# Shaping a minibinder against a PIN domain protein

A phenylalanine stands out from one helix of the target, a PIN domain-containing protein from the Terrabacteria group. The site around it also takes in an alanine-rich helix and an arginine-rich loop. The starting design was a 71-residue minibinder that met this surface with two helices.

Target sequence: MSASRTLVFDTSPLCHFARSDWLGVLKAVVGERAAVIPDVVAFELRNLASNDDRIGAVLRAPWIEHRELRNPQELAAFAQFSARLVRRNRNRGEAGVLALARTLPGIAVVDDAAGRRAARDYSIEYCPTLRLLCEAIRTGLLTVPLVSALADDLLINEYRLPFAPGGFEKWAREHGMLE

Starting binder sequence: HLTPEEEEDLGRMYANAIYNISELKEVEAKMGPGDKKLIAEAALLRKIISRYLSYFKENHPEVYEEVIKEL

In silico complex, binder last:
């Protein structure tokens, strides 16, 4: 299939790339693919941006499409994922992401364990942020030293990664991510 | 006939819809002119409630009728 795959982003990856000043590299990694966020994610980003101007860069990014959930398939998917994920309106973002990933279709960019588990349980294609970065290394867009520095900046800004600062390359090799 | 899993999911959908209606009432009771954050939250809650109502009207009309009573 030669068509570009649509990436549907959760709040957390976008927020952390913006806070660490790496949003421009994320745009490069997305490349020619469409990048989409559901309205529930856009709402979360607006709230965060009121207290952190760096997150406002996500809202101003013309390469990120804001998508309303409207058609019957989107509504049914949102209701279903909300039944499994949403409690007291927590995790609405993830429910919206999975609903769009199912119906576009697209690839859910989710890093949280609950979101990944839900994607697996419902056979939604998903791609953690580290996998996107490793893909970019494999294709020659990024280098191991660059992604290592990026990952360290994410860690400094409290993004949860499966390694300590300086640990990206060892982790990536141990998991076969660079080949 | 709904499976037990489908019944549980429907029950949670109903509970989520009712929670959104209750939260909208609370937000609107607190909100005044110029409360941009609360106004945006109310708009999102109305949107989410509308999504649940559209889903229920199409797929579970008896649930739709129960939810509309809470508006």
């Amino acid at each position: 299939m030669s068509a570009s795959r649509t990436l549907v982003f959760d709040t957390s990856p976008l927020c952390h790339f913006a806070r660490s000043d790496w949003l421009g590299v994320l745009k490069a990694v997305v490349g020619e693919r469409a990048a989409v966020i559901p309205d529930v994610v856009a709402f979360e980003l607006r709230n965060l941006a009121s207290n952190d101007d760096r997150i406002g860069a996500v809202l101003r990014a013309p390469w990120i499409e804001h998508r309303e959930l409207r058609n019957p398939q989107e509504l049914a998917a949102f209701a279903q994922f909300s039944a499994r994920l949403v409690r007291r309106n927590r995790n609405r973002g993830e429910a919206g992401v999975l609903a769009l990933a199912r119906t576009l279709p697209g690839i859910a960019v989710v890093d949280d364990a609950a979101g990944r588990r839900a994607a697996r349980d419902y056979s939604i294609e998903y791609c953690p942020t580290l996998r996107l970065l490793c893909e970019a290394i494999r294709t020659g867009l990024l280098t191991v030293p660059l992604v290592s520095a990026l990952a360290d900046d994410l860690l400094i800004n409290e993004y949860r990664l499966p390694f300590a600062p300086g640990g990206f390359e060892k982790w990536a090799r141990e998991h076969g991510m660079l080949e | 006939h709904l499976t037990p899993e489908e019944e549980e999911d429907l029950g949670r959908m109903y509970a989520n819809a009712i929670y959104n209606i209750s939260e909208l009432k609370e937000v609107e009771a607190k909100m005044g002119p110029g409360d941009k954050k609360l106004i945006a939250e109310a708009a999102l809650l109305r949107k989410i409630i509308s999504r649940y109502l559209s889903y229920f009207k199409e797929n579970h009309p008896e649930v739709y009728e129960e939810v509309i009573k809470e508006l």

All structures and effects described here were computed, and none was measured. Each step made replacements in the binder and was compared with the current lead, the best design up to that point.

## Step 1: E23K/E41I

The pair E23K/E41I was predicted to weaken binding greatly. In the starting design, binder Glu23, on the first helix, hydrogen-bonded to target Asn89, while binder Glu41, on the second, lay against target Phe43. The variant had no reliable modelled position. Losing two acids and adding a lysine near an arginine-rich loop may have been unfavorable, but the two effects could not be separated.

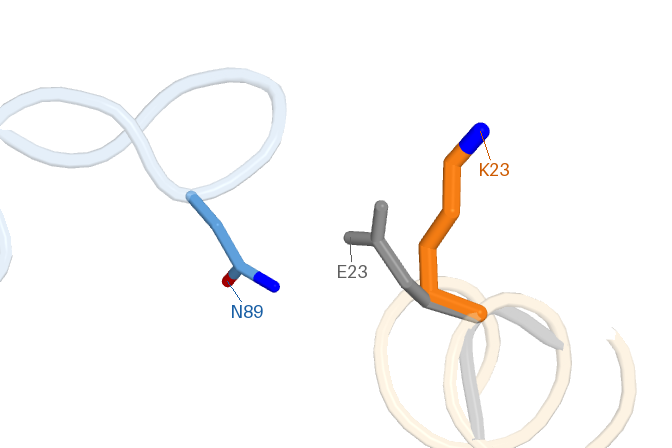
E23K overlaid on the earlier pose near target Asn89, with the old side chain gray, the new one orange and target residues blue. Each close-up shows one of several predicted models, with close polar atoms joined by dashes; some don't hold up in repeat predictions, and the text doesn't count them.

## Step 2: I48K

Predicted binding fell sharply with I48K. Ile48, on the binder's second helix, had rested against target Arg92, and the variant could not be placed with confidence. In this setting, a lysine may have brought its positive charge too near that arginine.

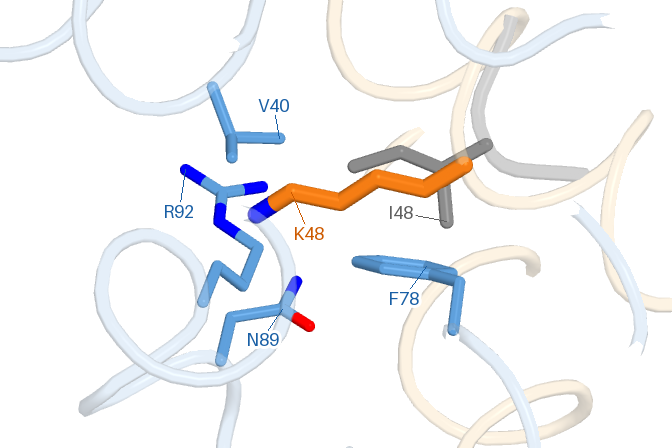
I48K superimposed on the earlier pose, with target Val40, Phe78, Asn89 and Arg92.

## Step 3: E5Q/K37R

Together, E5Q/K37R were expected to weaken binding severely. Binder Glu5 had formed a salt bridge with target Arg84, whereas binder Lys37 only grazed target Ser50. No dependable complex emerged. Neutral glutamine cannot form a salt bridge, which offers one explanation, although neither replacement was tested alone.

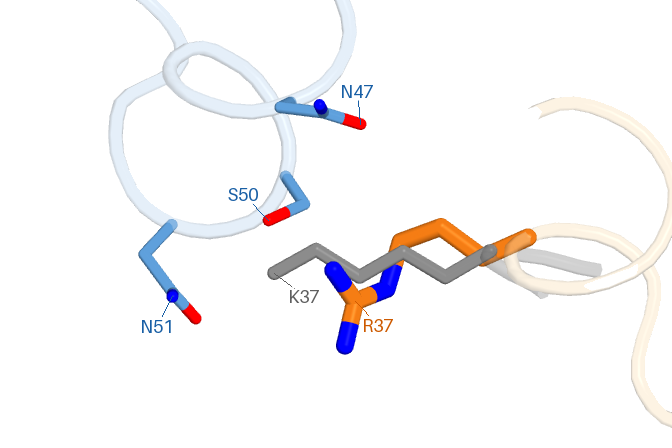
K37R beside target Asn47, Ser50 and Asn51.

## Step 4: Y19Q/E41D

Y19Q/E41D weakened predicted binding. Binder Tyr19 had packed against target Arg88 and Asn89; glutamine kept the Arg88 contact and made a backbone hydrogen bond with Asn89. Binder Asp41 still touched target Phe43 and added a salt bridge to target Arg46. Elsewhere, binder Asn20 and Glu23 gained polar contacts with target Arg92 as binder Ile48 left it. The new bonds perhaps failed to repay the lost packing.

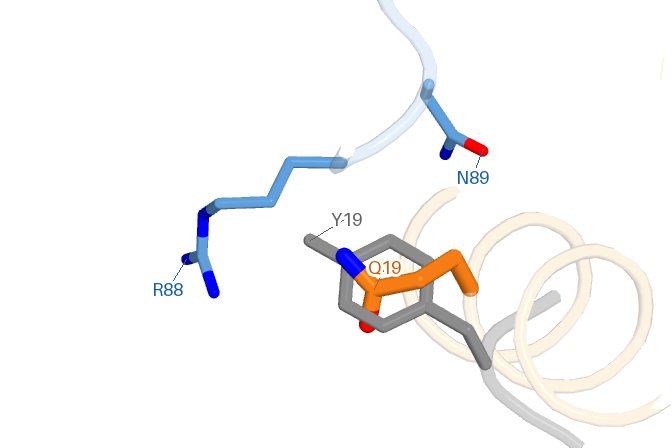
Y19Q with target Arg88 and Asn89.

## Step 5: E23Q

On its own, E23Q was predicted to weaken binding drastically. Binder Glu23 had hydrogen-bonded to target Asn89, and the variant's placement was uncertain. Glutamine has nearly the same shape and can also form hydrogen bonds, so the missing negative charge was the likely cause.

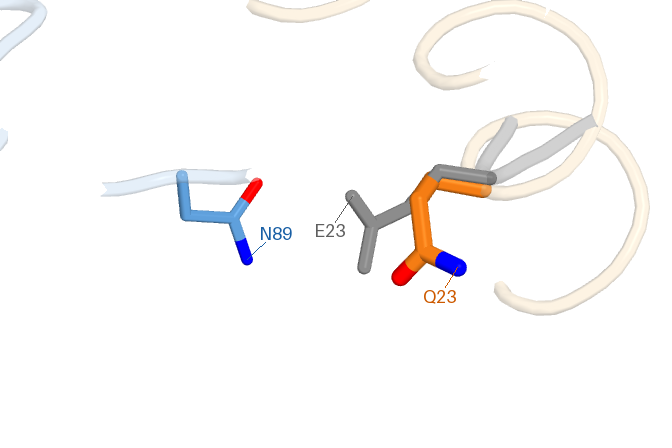
E23Q next to target Asn89.

## Step 6: R12Y/L44F

R12Y/L44F was predicted to strengthen binding greatly. On the binder's first helix, Arg12 had touched target Ala83 and Arg87, putting like charges close together. Tyrosine kept both contacts without the repulsion. On the second helix, Leu44 had reached only target Phe43, whereas phenylalanine also covered target Val40 and Arg92.

Binder Arg51 and Tyr52 additionally gained packing against target Phe78, though binder Lys47 and Ile48 lost some of theirs. Charge relief and broader nonpolar contact could both have contributed. This variant became the current lead.

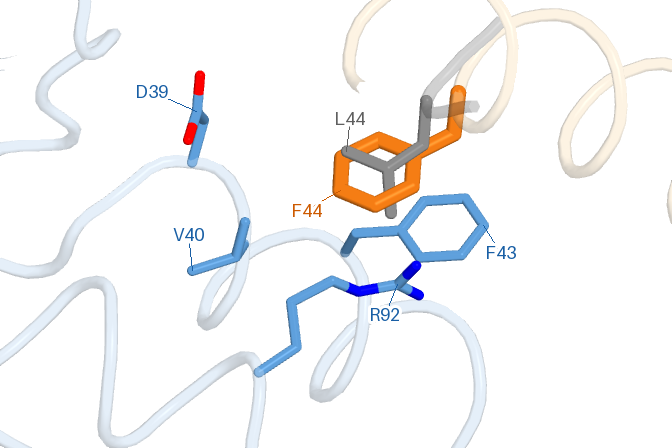
L44F among target Asp39, Val40, Phe43 and Arg92.

## Step 7: Y19F

Y19F left predicted binding essentially unchanged. Binder Phe19 lay against target Arg88 and Asn89 just as tyrosine had, suggesting that the hydroxyl added little in this pose. The current lead kept its tyrosine.

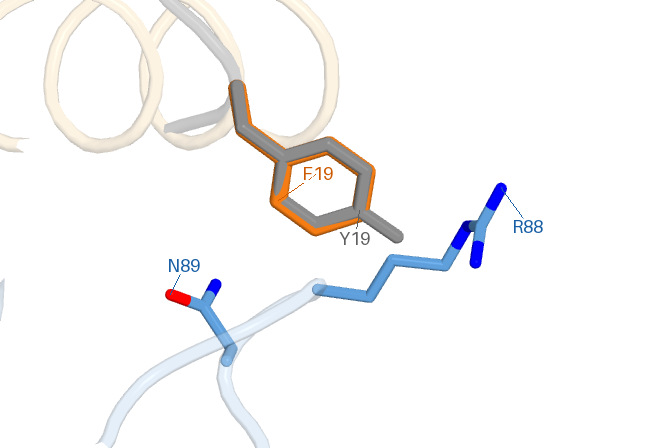
Y19F alongside target Arg88 and Asn89.

## Step 8: I48K

Made in the R12Y/L44F background, I48K was predicted to strengthen binding. Binder Ile48 had been only loosely touching target Val40, Phe78 and Arg92. Lysine formed a salt bridge with target Asp39 and packed against Phe78. The binder also shifted: its Tyr12 left target Arg87 and gained Ala79 and Gln80, while its Asp9 moved from target Ala83 to Ala76.

The same replacement had fared badly in step 2. Plausibly, the intervening changes had eased position 48 away from Arg92, freeing lysine to find an acidic partner. The R12Y/L44F/I48K design became the current lead.

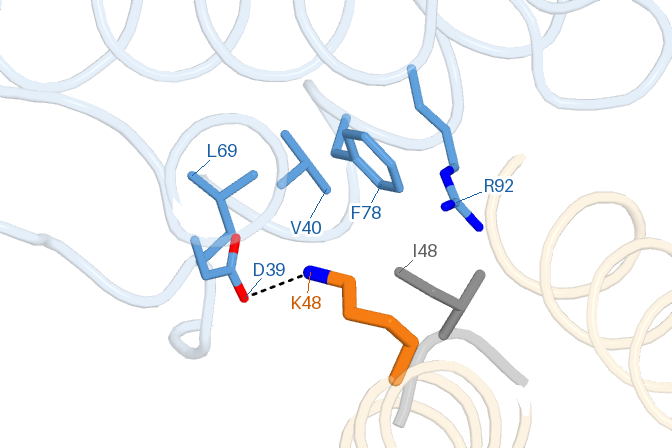
I48K with target Asp39, Val40, Leu69, Phe78 and Arg92.

## Step 9: N16L/E23Q

A steep loss of predicted binding followed N16L/E23Q. Binder Asn16 had rested on target Ala79, and binder Glu23 still bonded to target Asn89. The variant yielded no trustworthy pose. Because E23Q had been damaging alone, the result revealed little about leucine at position 16.

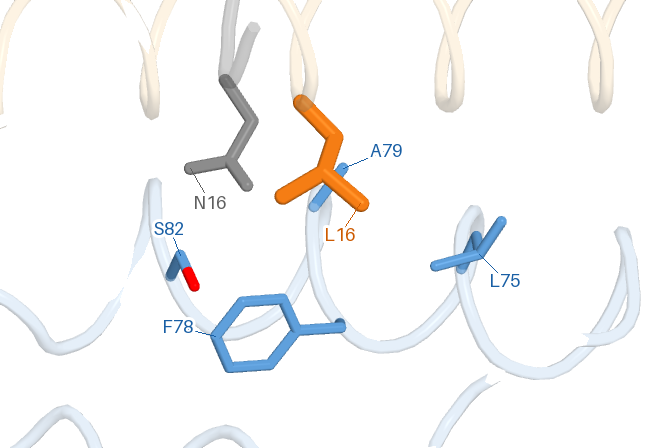
N16L near target Leu75, Phe78, Ala79 and Ser82.

## Step 10: Y12E/N16S

Y12E/N16S was computed to weaken binding substantially. Binder Tyr12 had spanned target Ala79, Gln80 and Ala83, but glutamate reached only Gln80. Binder Ser16 preserved asparagine's contact with Ala79, while binder Tyr19 lost a hydrogen bond to target Asn89. A carboxylate is a poor cover for alanine methyl groups, so position 12 was the likelier culprit, though serine may have contributed.

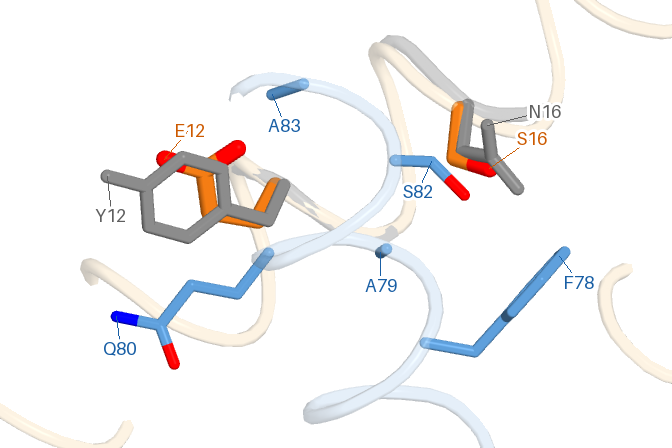
Y12E/N16S facing target Phe78, Ala79, Gln80, Ser82 and Ala83.

## Step 11: L45M

With L45M, predicted binding stayed about level. Binder Leu45 had only brushed target Arg92, and methionine brushed Arg92 and Asn89, consistent with a peripheral position. Binder Tyr19 lost a hydrogen bond to Asn89 and binder Lys48 left target Phe78, at no evident cost. Leucine was retained.

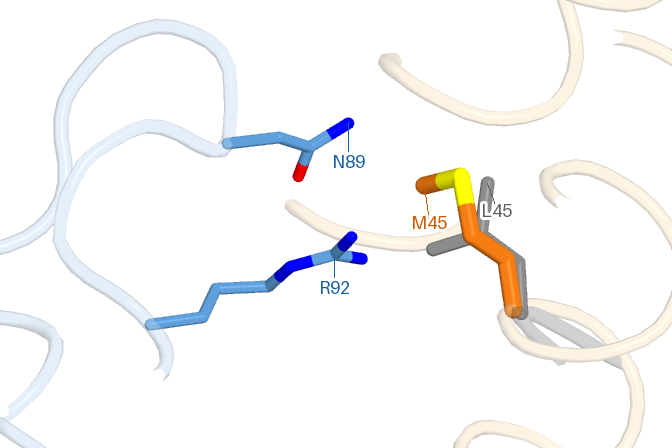
L45M near target Asn89 and Arg92.

## Step 12: E23Q

Introduced alone into the current lead, E23Q was again predicted to weaken binding greatly. Binder Glu23 had both hydrogen-bonded to and packed against target Asn89, whereas glutamine scarcely reached it. The pose shifted, and binder Tyr19 also lost a hydrogen bond to Asn89. The carboxylate seemed to help hold this part of the helix against the positively charged loop.

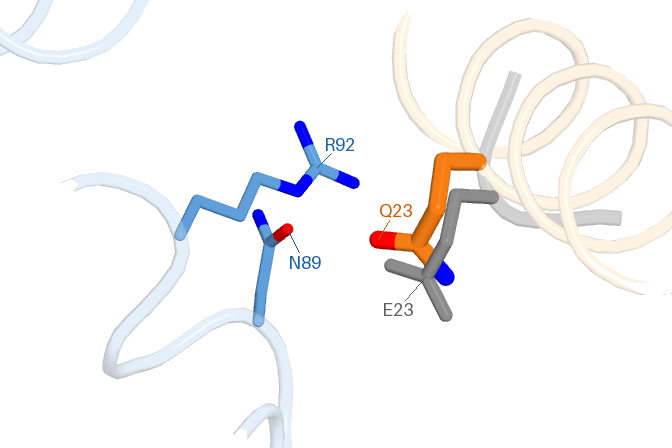
E23Q with target Asn89 and Arg92.

## Step 13: E8Y/E41R

The combination E8Y/E41R brought a large predicted weakening of binding. Binder Glu8 had made only glancing contact with target Gln80, but binder Glu41 lay on target Phe43 and formed a salt bridge with target Arg92. The variant could not be positioned reliably. Arginine at 41 probably turned attraction into repulsion, although tyrosine's share was unknown.

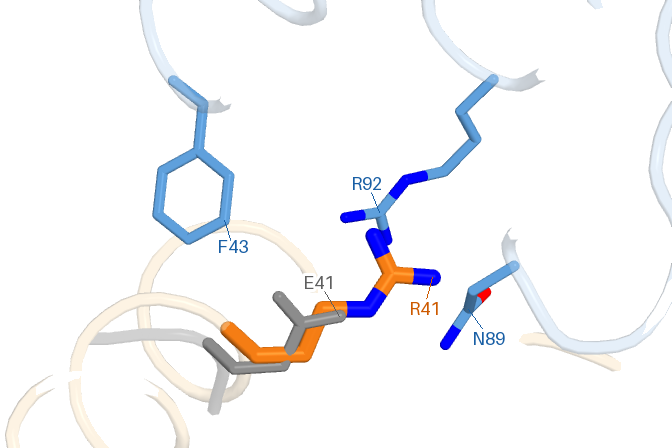
E41R overlaid on the earlier pose, with target Phe43, Asn89 and Arg92.

## Step 14: R51Y

R51Y was predicted neither to strengthen nor to weaken binding appreciably. Binder Arg51 had formed a salt bridge with target Glu68 while sitting near the like charge of target Arg70. Tyrosine hydrogen-bonded to Glu68 and kept the packing against target Arg70 and Leu75. Binder Lys48 meanwhile traded target Phe78 for a hydrogen bond to the backbone of target Leu69. Giving up both an attraction and a repulsion may have balanced out, and the current lead stood.

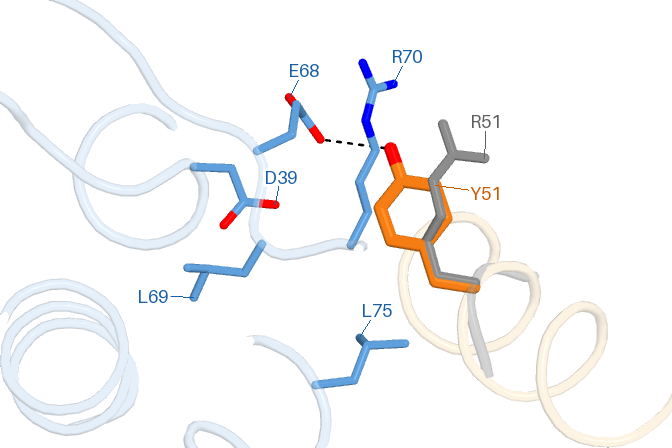
R51Y among target Asp39, Glu68, Leu69, Arg70 and Leu75.

## Step 15: M13Y/E23T

Binding was expected to be far weaker with M13Y/E23T. Binder Met13 had nestled against target Leu75 and Ala76, and binder Glu23 had engaged target Asn89. No convincing arrangement was found. Threonine lacks glutamate's reach and charge, which could have been enough, so any crowding by the tyrosine remained unproven.

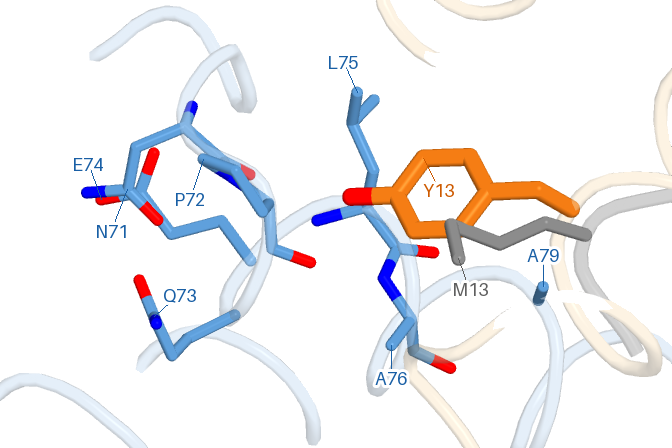
M13Y superimposed on the earlier pose, beside target Asn71 through Ala76 and Ala79.

## Step 16: E41K/F44Y

E41K/F44Y weakened predicted binding markedly. Binder Glu41 had paired with target Arg92, and binder Phe44 had fitted among target Asp39, Val40, Phe43 and Arg92. The modelled complex was too uncertain to interpret. Lysine reversed the charge facing Arg92, and tyrosine added a hydroxyl that may have been hard to accommodate; either could have been responsible.

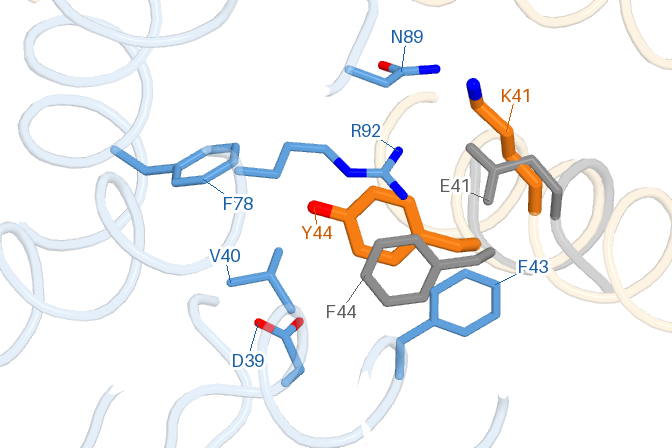
E41K/F44Y overlaid on the earlier pose, with target Asp39, Val40, Phe43, Phe78, Asn89 and Arg92.

## Step 17: F44M

The single replacement F44M was predicted to weaken binding considerably. Binder Met44 retained phenylalanine's contacts with target Phe43 and Arg92 but lost those with Asp39 and Val40. Like the original leucine, methionine was nonpolar yet covered less of the patch, suggesting that the broad, rigid ring mattered.

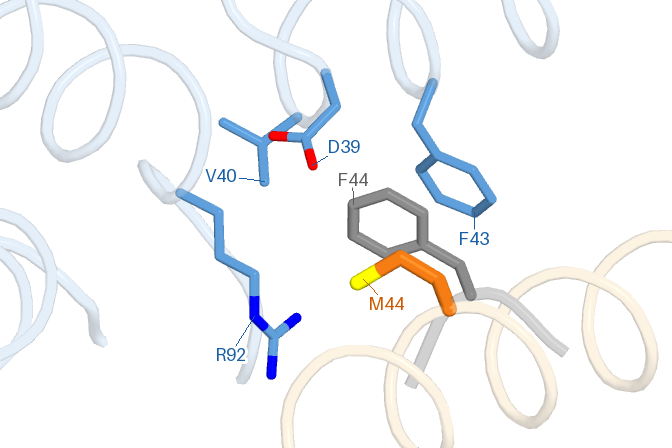
F44M against target Asp39, Val40, Phe43 and Arg92.

## Step 18: K47M

Predicted binding dropped steeply with K47M. Binder Lys47 had been only just in contact with target Glu68, yet the variant had no credible pose. So slight a contact did not explain the result, though longer-range attraction to target Glu68 and Asp39 may have been lost. The current lead was kept.

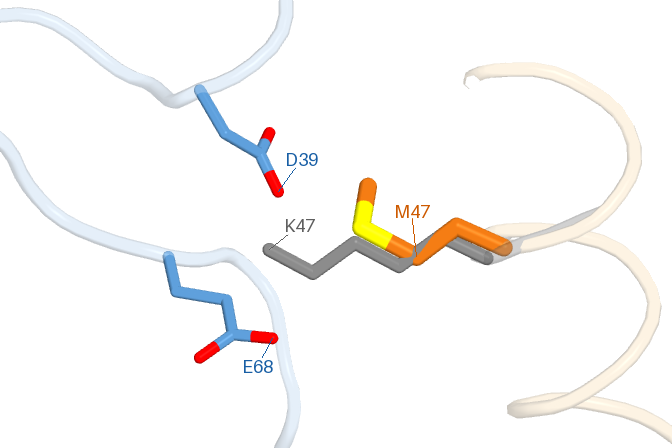
K47M near target Asp39 and Glu68.

## The resulting design

The best design carried R12Y/L44F/I48K. It had a confidently modelled interface and was predicted to bind far more strongly than the starting design.

Final binder sequence: HLTPEEEEDLGYMYANAIYNISELKEVEAKMGPGDKKLIAEAAFLRKKISRYLSYFKENHPEVYEEVIKEL

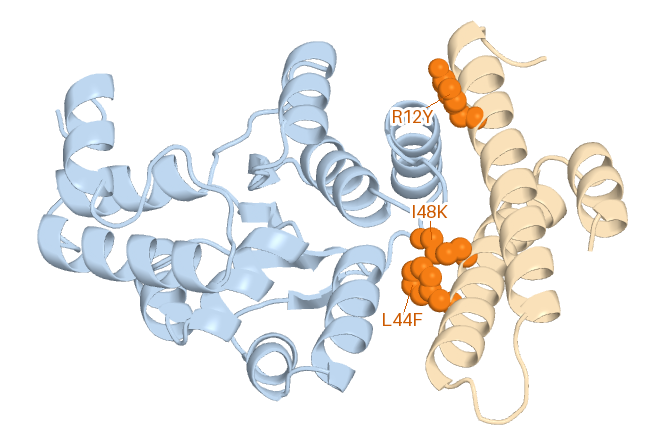
The whole final complex, with the target pale blue, the binder pale orange and side chains that differ from the start as orange spheres.

## What the predictions favor

The predictions favored two aromatic contacts. Binder position 44 did best with phenylalanine spread over target Val40 and Phe43, and methionine was a poor substitute. Position 12 appeared to suit tyrosine over target Ala79, Gln80 and Ala83, although it was never changed alone. Binder Met13, Tyr52 and Tyr55 extended the packing across target Pro72, Leu75 and Ala76.

Around these contacts, the preferred charges complemented the target. Binder Glu23 belonged beside target Asn89, where even glutamine was costly. Binder Glu41 suited target Arg92, though that evidence came from paired replacements. Lysine at binder position 48 helped once it could reach target Asp39, and Lys47 was worth keeping despite its slight contact.

There was more freedom at binder positions 19, 45 and 51, which accepted phenylalanine, methionine and tyrosine, respectively, in the backgrounds tested. The changes to avoid were neutralizing Glu23 or Lys47, giving up the ring at 44 and, less certainly, placing charged side chains at 12 or positive ones facing target Arg92.